# Designing a minibinder for a bacterial helix-turn-helix protein

The target is a bacterial protein containing a helix-turn-helix domain. Its binding site is a patch of aromatic and aliphatic side chains on strands, bordered by loops and charged residues.

Target sequence: MEASRKAKPTRADIAAAARLKAAWAERARSLGITQEKLAHELGITQGAVSQYLNGKIPMNYRTLKVFAAALGIEDTDIRNDLPEQQFSSPASSDDAWDDIVGYSQAAGLGAGAEAAEYAETHSLKFKKTSLRRRGIYGRDLAVYYGKGDSMEPTIKDGDAILFDTSDTRVADGLLYVIQVDGMARPEYFVKRAMVLDTGVYFQSDNPQGDHHWRKPKPMVSKRHPITVVGRVHWIGGWAD

Starting binder: MSDEELRAEAAEQLRHNTAKVGFFLHMMGYDPTREEVRRLLGRFLADRARRGLSLRDYEMEDAVAFVVEELRRRAQ

Predicted starting complex, target first:
């Protein structure tokens, strides 16, 4: 016997859907979210996503969390009366993560590595909601693995550094991935900006470490010009 | 805004994009000079122009893939 459809939506279900639909109307376009992308994340059809938004079918807790994460809001903004801890359903939770390509100067790569192949072996996952709360979801993010001790204690050797390659405006005191040119090959570093009346400089956080960065270096330089690659937003690593 | 200001903005954007492509190539194990990256990025943009595609709304991964393919052809 084929079971009838699930129980019809309650008044609470319909009210939650209305709040969700309002949040969708307010946020989806600016966040670059479509019903198709969310359907893929949930493992359902785009039509089913539309039915959730229109209150035609009730959301379970996992579905609610996926919608809330995608919109950068709290699930409790939509409703707080669903059981939350009893579901370890494997569906869509992995789709709430964003894979960010990681890069490392220390990872000696053979010539000819494909960009996609490199990305598959060195990416890190970040929760989409975390990126949205920081205001960087959908930006051109990358991960860079730091090398050396010039930024200790801020950045330890081997730490992962999440940065936005589309943000190249320099503000005082912020951290940047930079390219230094003027040698046979460009070199890349993570350094702290210092904005003075005389111009923009970059400096080490470690007065006892990296010997080429004992004093700030000017961004504008005939010998060793510096170009910003992107702004650092997050640093992570092993405790030891 | 003046034509001079537009040219200055475009030149600055090209410099930043050259550094971004150079960063990705370096991390992938390629070792091109800054000028080589700029030249190859220029070829990528010329190819997009011939195909009627945007010179601003491209994925950095597409630019890198194009430049990697060009570098591989030279190594043969």
């Amino acid at each position: 016997m084929e079971a009838s459809r699930k129980a019809k939506p309650t008044r609470a279900d319909i009210a939650a859907a209305a709040r969700l639909k309002a949040a969708w109307a307010e946020r989806a376009r600016s966040l670059g979210i479509t019903q198709e992308k969310l359907a893929h994340e949930l493992g359902i059809t785009q039509g089913a996503v539309s039915q959730y938004l229109n209150g035609k079918i009730p959301m379970n807790y996992r579905t609610l969390k996926v919608f809330a994460a995608a919109l950068g809001i709290e699930d409790t903004d939509i409703r707080n009366d669903l059981p939350e801890q009893q579901f370890s359903s494997p569906a869509s939770s992995d789709d709430a993560w964003d894979d960010i390509v990681g890069y490392s100067q220390a990872a000696g790569l053979g010539a000819g590595a494909e960009a996609a192949e490199y990305a598959e072996t060195h990416s890190l996952k970040f929760k989409k909601t975390s990126l949205r709360r920081r205001g960087i979801y959908g930006r051109d993010l990358a991960v860079y693995y730091g090398k050396g001790d010039s930024m200790e204690p801020t950045i330890k050797d081997g730490d992962a550094i999440l940065f936005d390659t589309s943000d190249t405006r320099v503000a005082d005191g912020l951290l940047y991935v930079i390219q230094v040119d003027g040698m046979a090959r460009p070199e890349y570093f993570v350094k702290r900006a210092m904005v003075l009346d005389t111009g923009v400089y970059f400096q080490s956080d470690n007065p006892q470490g990296d010997h080429h960065w004992r004093k700030p270096k000017p961004m504008v330089s005939k010998r060793h010009p510096i170009t910003v690659v992107g702004r650092v937003h997050w640093i992570g690593g092993w405790a030891d | 805004m003046s034509d001079e200001e537009l040219r200055a903005e475009a030149a600055e954007q090209l410099r930043h994009n050259t550094a971004k492509v150079g960063f990705f190539l370096h991390m992938m194990g390629y070792d091109p000079t800054r000028e080589e990256v700029r030249r190859l990025l220029g070829r990528f943009l010329a190819d997009r122009a011939r195909r009627g595609l945007s010179l601003r709304d491209y994925e950095m991964e597409d630019a890198v893939a194009f430049v990697v393919e060009e570098l591989r052809r030279r190594a043969q």

The binder has 76 residues in three helices, and helix 1 lies across the patch. Every structure, gain, loss and tie described here is a computational estimate, not a measurement. Each trial changes the parent sequence, meaning the best binder so far.

## Helix 1 and the aromatic patch

Trial 1. With G22→M + F24→V + M27→L + V64→L, the predicted interface is far worse than that of the parent sequence. No reliable complex emerges. In the parent, three of these positions face the target: G22 hydrogen-bonds to Y188 through its backbone, F24 rests against Y103 and A142, and M27 meets Y103 and Y144. No single change can be blamed.

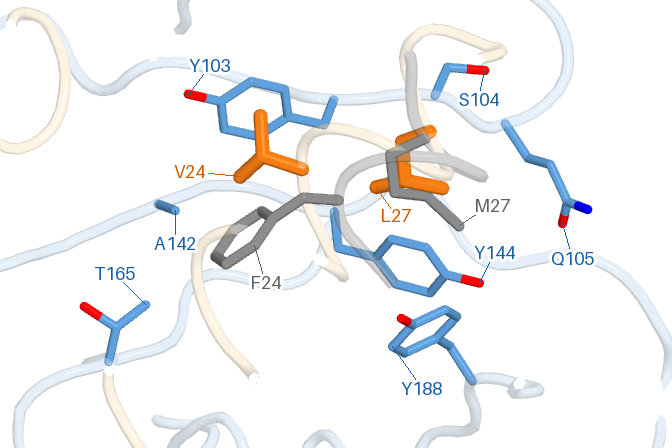
M27→L and F24→V near target Y103, A142 and Y144, with old side chains gray, new ones orange and target residues blue. The close-ups each come from a single predicted structure, whose polar contacts are dashed; the text goes by what most predictions agree on, which may be fewer bonds.

Trial 2. Given F23→L + M27→D + E61→L + V64→W, the binder is expected to bind less strongly. Leucine 23 keeps most of phenylalanine's hydrophobic neighbors but loses target V229 and the backbone hydrogen bond to Y188. The binder shifts, D27 trades target Y103 for Y118, and both new helix 3 residues reach Y103. Those additions apparently fail to compensate.

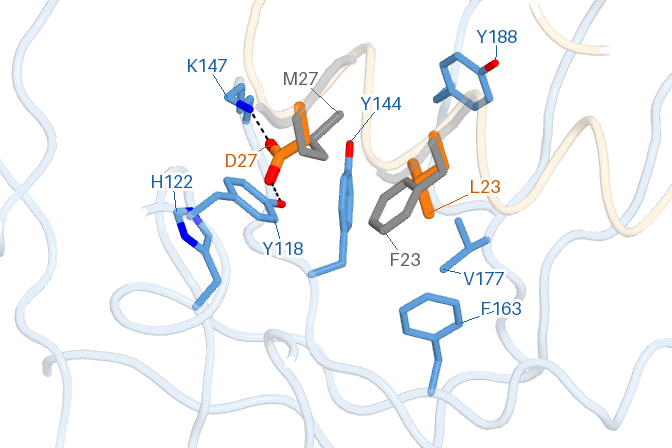
F23→L and M27→D near target Y118, Y144 and Y188, with the old binder overlaid on the new placement.

Trial 3. M27→Q is likely a wash. Glutamine, similar in length to methionine, still lies against target Y103 and Y144, and its backbone gains a hydrogen bond to Q105. This position seems to tolerate a polar amide.

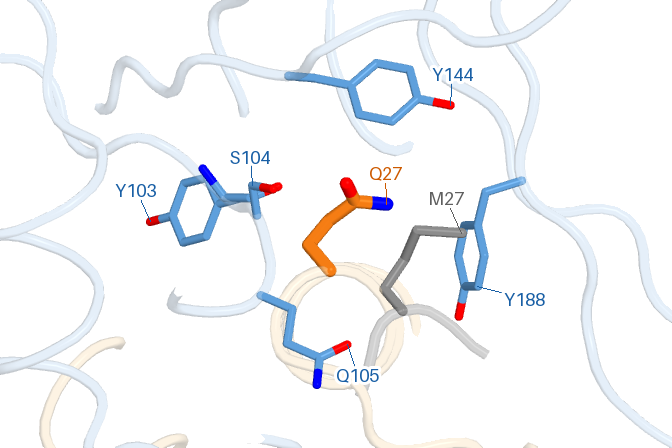
M27→Q beside target Y103, Q105 and Y144.

## The loops and the flanks of the patch

Trial 4. With D31→N + E61→R, the target is predicted to find the binder a tighter partner. In the loop after helix 1, residue 31 gives up its salt bridge to target R185, keeps its backbone hydrogen bond there, and adds one to the backbone of P186. Helix 1 resettles, linking H26 and M27 to target Q105. Residue 61 has no steady target contact before or after, though an effect of its charge cannot be excluded. Both changes carry forward.

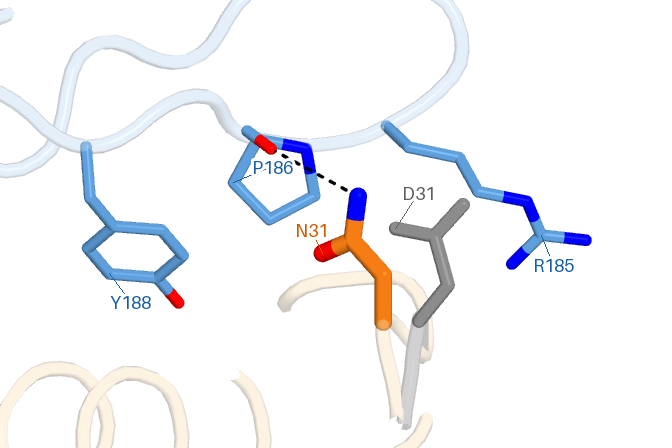
D31→N beside target R185 and P186, with the old binder overlaid on the new placement.

Trial 5. The computed interface for M27→Q, now in the updated background, roughly equals that of the parent sequence. Glutamine keeps target Y103 and Y144 but loses F163 and the backbone link to Q105. That link came in trial 3 and goes here with little effect either time, so it is probably not decisive. Methionine stays.

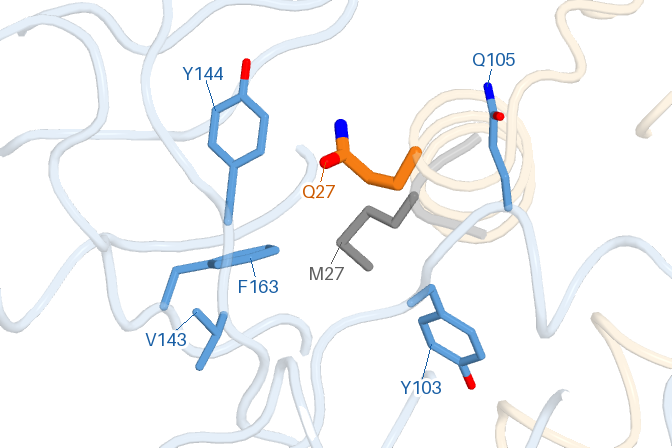
M27→Q among target Y103, Q105, Y144 and F163.

Trial 6. F24→V + R50→K is expected to weaken binding. The F24 ring spans target Y103, A142 and T165, whereas valine reaches only Y103. Residue 50, on helix 2, makes no lasting target contact in either form, so lost hydrophobic coverage at 24 is the more plausible cause.

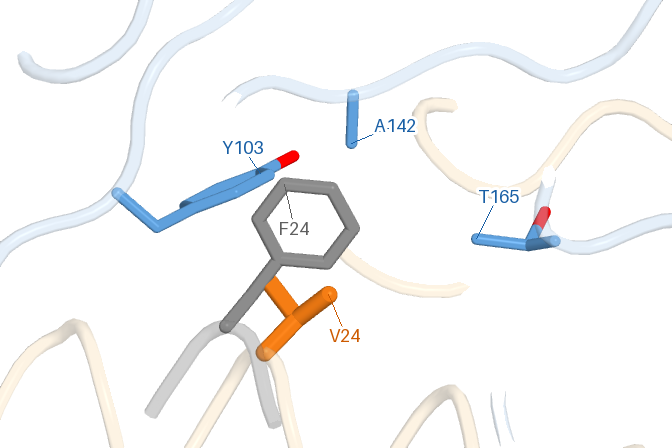
F24→V beside target Y103, A142 and T165.

Trial 7. E59→R is likely an improvement. Glutamate, in the loop before helix 3, only grazes target R62. Arginine lies against target D140, and the backbone of neighboring binder M60 gains a hydrogen bond to that aspartate. Replacing a negative charge with a positive one plausibly suits this acidic spot. R59 joins the parent sequence.

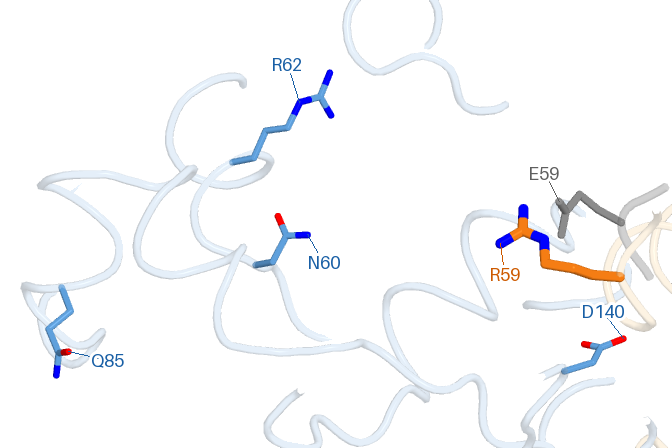
E59→R with target R62 and D140.

Trial 8. With F24→H + E36→P + A65→V + R72→Q, the target is predicted to find a far looser partner. The complex cannot be modelled with confidence. Histidine puts a polar ring where F24 met target Y103, A142, F163 and T165, and proline may disturb helix 2. Binder A65 and R72 had little or no target contact, but the effects cannot be separated.

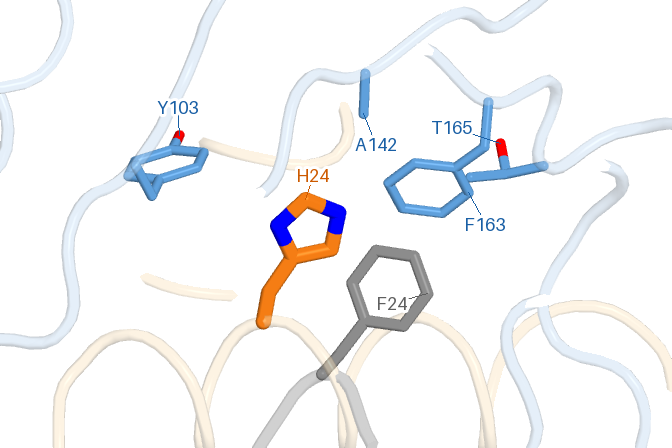
F24→H with target Y103, A142, F163 and T165.

## The approach to helix 3

Trial 9. The predicted interface for P32→L + M60→I is about level with that of the parent sequence. Loop residue 32 only brushes target R185 and P186 either way. At the start of helix 3, isoleucine loses methionine's side-chain contacts with target D140 and T165 but preserves the backbone hydrogen bond to D140, which may matter more. Neither change is kept.

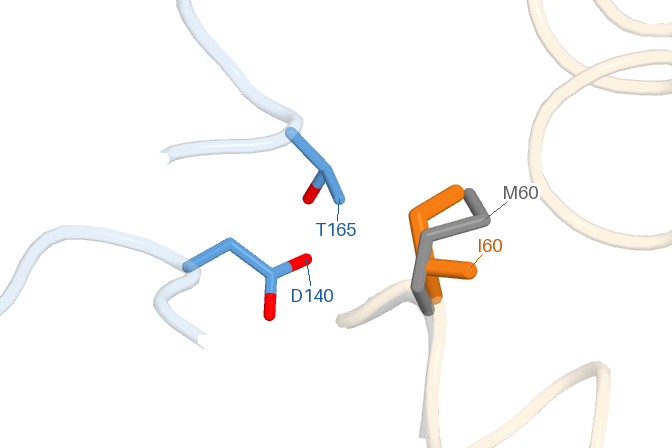
M60→I near target D140 and T165, with the old binder overlaid on the new placement.

Trial 10. With Y58→F, the binder is expected to bind much less strongly. This loop tyrosine only skims target D140, so its own contacts do not explain the drop. Without the hydroxyl, the binder shifts, R59 leaves target D140 and M60 leaves T165. The tyrosine may help hold the loop in shape.

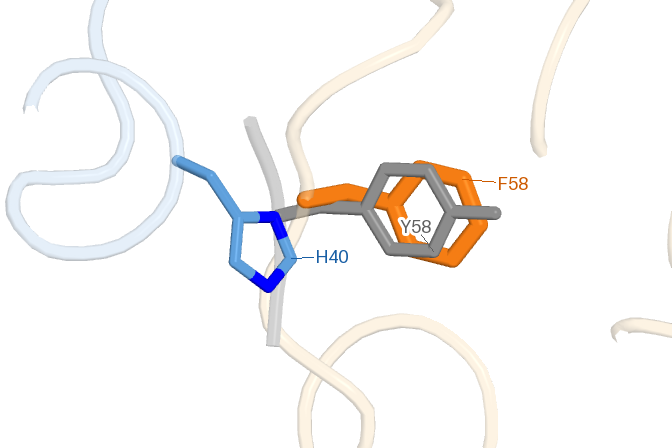
Y58→F with target H40, with the old binder overlaid on the new placement.

Trial 11. G22→Y + M60→E is likely a major setback. Glutamate 60 hydrogen-bonds to target T165 but loses the backbone bond to D140 and brings a like charge close to it. Tyrosine 22 reaches target P186, while binder A19, K20 and F24 each lose a contact. Repulsion and extra bulk on helix 1 could both contribute.

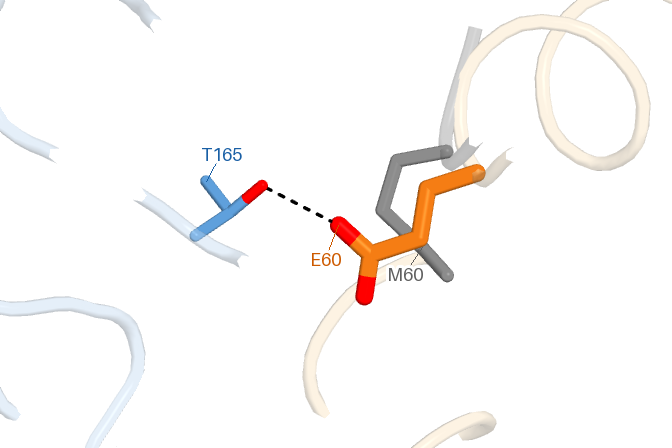
M60→E near target T165, with the old binder overlaid on the new placement.

## The hydrophobic center and its rim

Trial 12. If M27→Q + M28→L + R34→T + M60→I is built in, the target is expected to find a tighter partner. On helix 2, threonine 34 replaces a salt bridge to target D181 with hydrogen bonds to both Q179 and D181. Leucine 28 keeps target Y103 and exchanges A107 for A115. Q27 retains only Y103, and I60 holds on to target D140. Earlier ties involving Q27 and I60 point toward L28 or T34, though neither is isolated. All four changes carry forward.

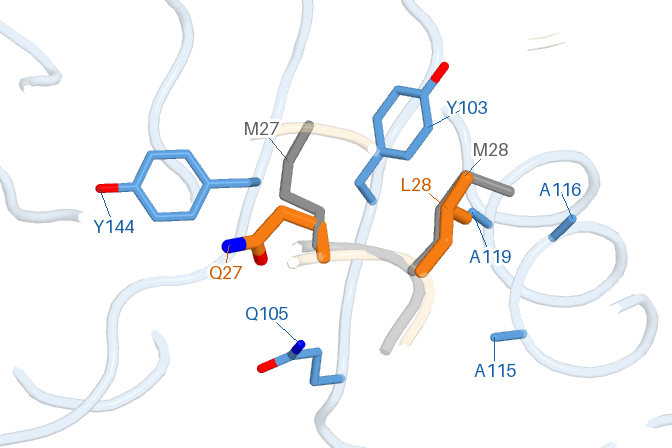
M28→L and M27→Q near target Y103, A115 and Y144, with the old binder overlaid on the new placement.

Trial 13. The computed interface for K20→L + F23→W is far worse than that of the parent sequence. Tryptophan keeps phenylalanine's partners and adds target A142, but binder F24 loses A142, F163 and T165, suggesting that the larger ring crowds its neighbor out. Leucine 20 also gives up lysine's hydrogen bond to the target T165 backbone and its contact with V229.

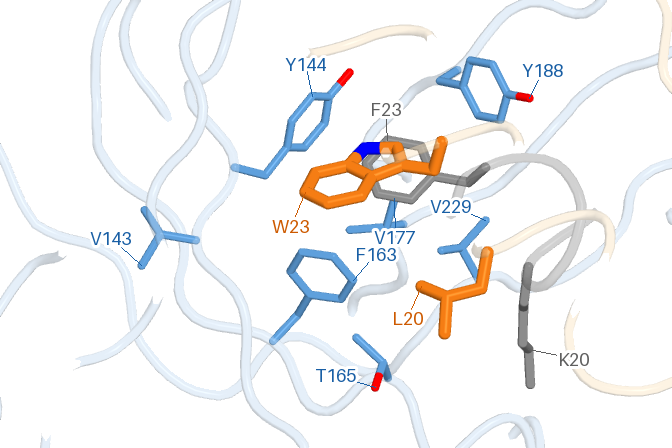
F23→W and K20→L among target Y144, F163, T165, Y188 and V229.

Trial 14. With A19→N + F24→W + Q27→E + I60→M, predicted binding is much weaker. Asparagine 19 adds hydrogen bonds to target T227 and V228, and E27 moves from Y103 to Q105 and Y144. However, tryptophan 24 loses target F163 and T165, and residue 60 lets go of D140. The new polar bonds apparently cannot make up for the altered fit.

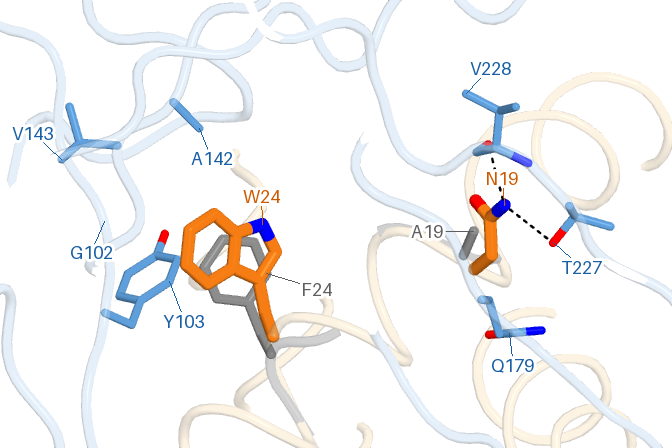
F24→W and A19→N near target Y103, A142, Q179 and T227, with the old binder overlaid on the new placement.

Trial 15. F23→V + L28→M + E36→D + R72→S is likely a setback. Valine 23 loses target F163, V177 and the backbone hydrogen bond to Y188, probably leaving the patch underfilled. The shorter D36 loses the salt bridge to target R185. M28 swaps target A115 for A119, and S72 trades contact with A113 for a hydrogen bond to the G112 backbone. Any of these may contribute.

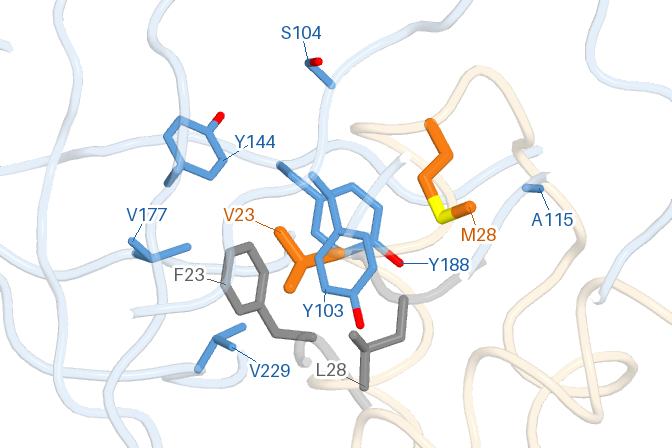
F23→V and L28→M near target Y103, A115, V177 and Y188.

## The polar edges

Trial 16. With T34→A + Y58→S, the target is predicted to find a much looser partner. Alanine cannot make threonine's hydrogen bonds to target Q179 and D181, and binder contacts with nearby R185 fall away. Serine 58 has no stable target contact. Since phenylalanine at 58 also fared badly, either change could account for the loss.

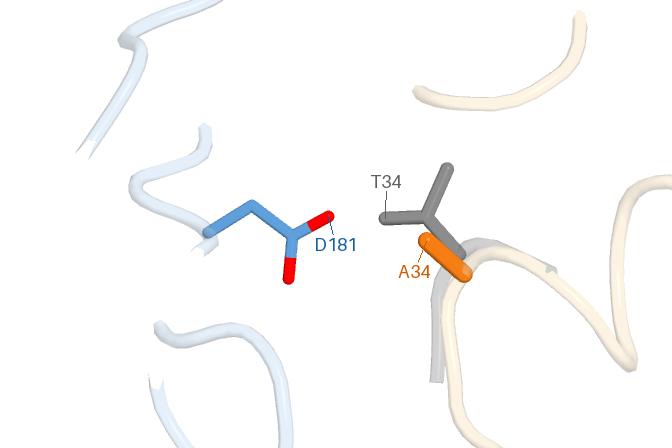
T34→A beside target D181, with the old binder overlaid on the new placement.

Trial 17. The predicted interface for R59→T is worse than that of the parent sequence. Arginine lies against target D140 and hydrogen-bonds to the R139 backbone; threonine does neither, and binder I60 loses its bond to D140. Together with trial 7, this suggests that a long, positive side chain secures this edge.

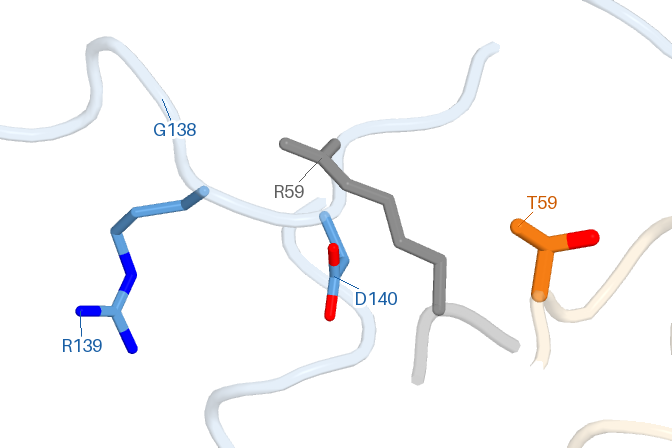
R59→T beside target G138, R139 and D140.

Trial 18. Given Y30→H + T34→H, the binder is expected to bind less strongly. Histidine 30 loses tyrosine's contact with target A111 and its hydrogen bond to the G112 backbone. Histidine 34 still bonds to target Q179 but misses D181. Both edges seem to loosen, and their shares are unresolved.

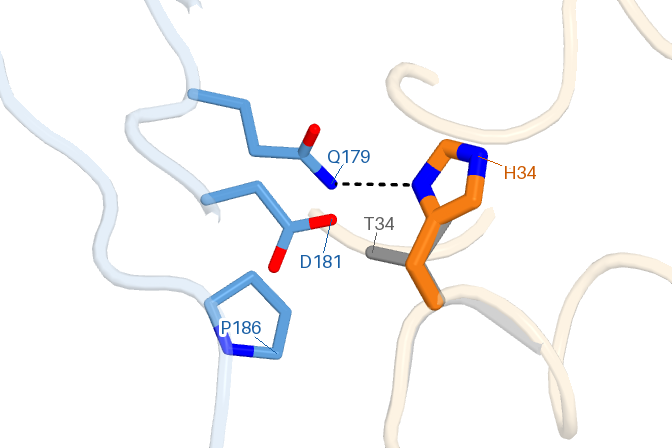
T34→H near target Q179, D181 and P186.

## What the target wants

The best design comes from trial 12 and carries M27→Q + M28→L + D31→N + R34→T + E59→R + M60→I + E61→R. Its interface is confidently modelled and is predicted to be far better than the starting one.

Final binder: MSDEELRAEAAEQLRHNTAKVGFFLHQLGYNPTTEEVRRLLGRFLADRARRGLSLRDYRIRDAVAFVVEELRRRAQ

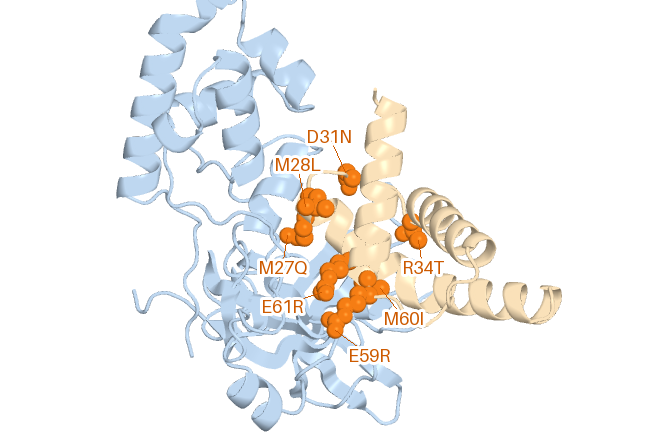
The final complex, with the target pale blue, the binder pale orange and side chains that differ from the start as orange spheres.

The predictions favor phenylalanine at binder positions 23 and 24. F23 covers target Y144, F163, V177, Y188 and V229, while F24 covers Y103, A142, F163 and T165. Every smaller, larger or more polar replacement fared worse, though always alongside other changes. Nearby, the favored design keeps a small A19, G22, a K20 that bonds to target T165, and a hydrophobic L28. Position 27 accepts methionine or glutamine.

At the rim, the predictions favor binder Y30 against target A111 and G112, N31 and E36 by R185, and a compact hydrogen-bonding T34 between Q179 and D181. The clearest single-change evidence supports arginine at 59, beside target D140, and tyrosine at 58, despite its slight direct contact.

They argue against acidic residues at 59 or 60, removing the Y58 hydroxyl, and adding contacts that disturb the fit of the two phenylalanines.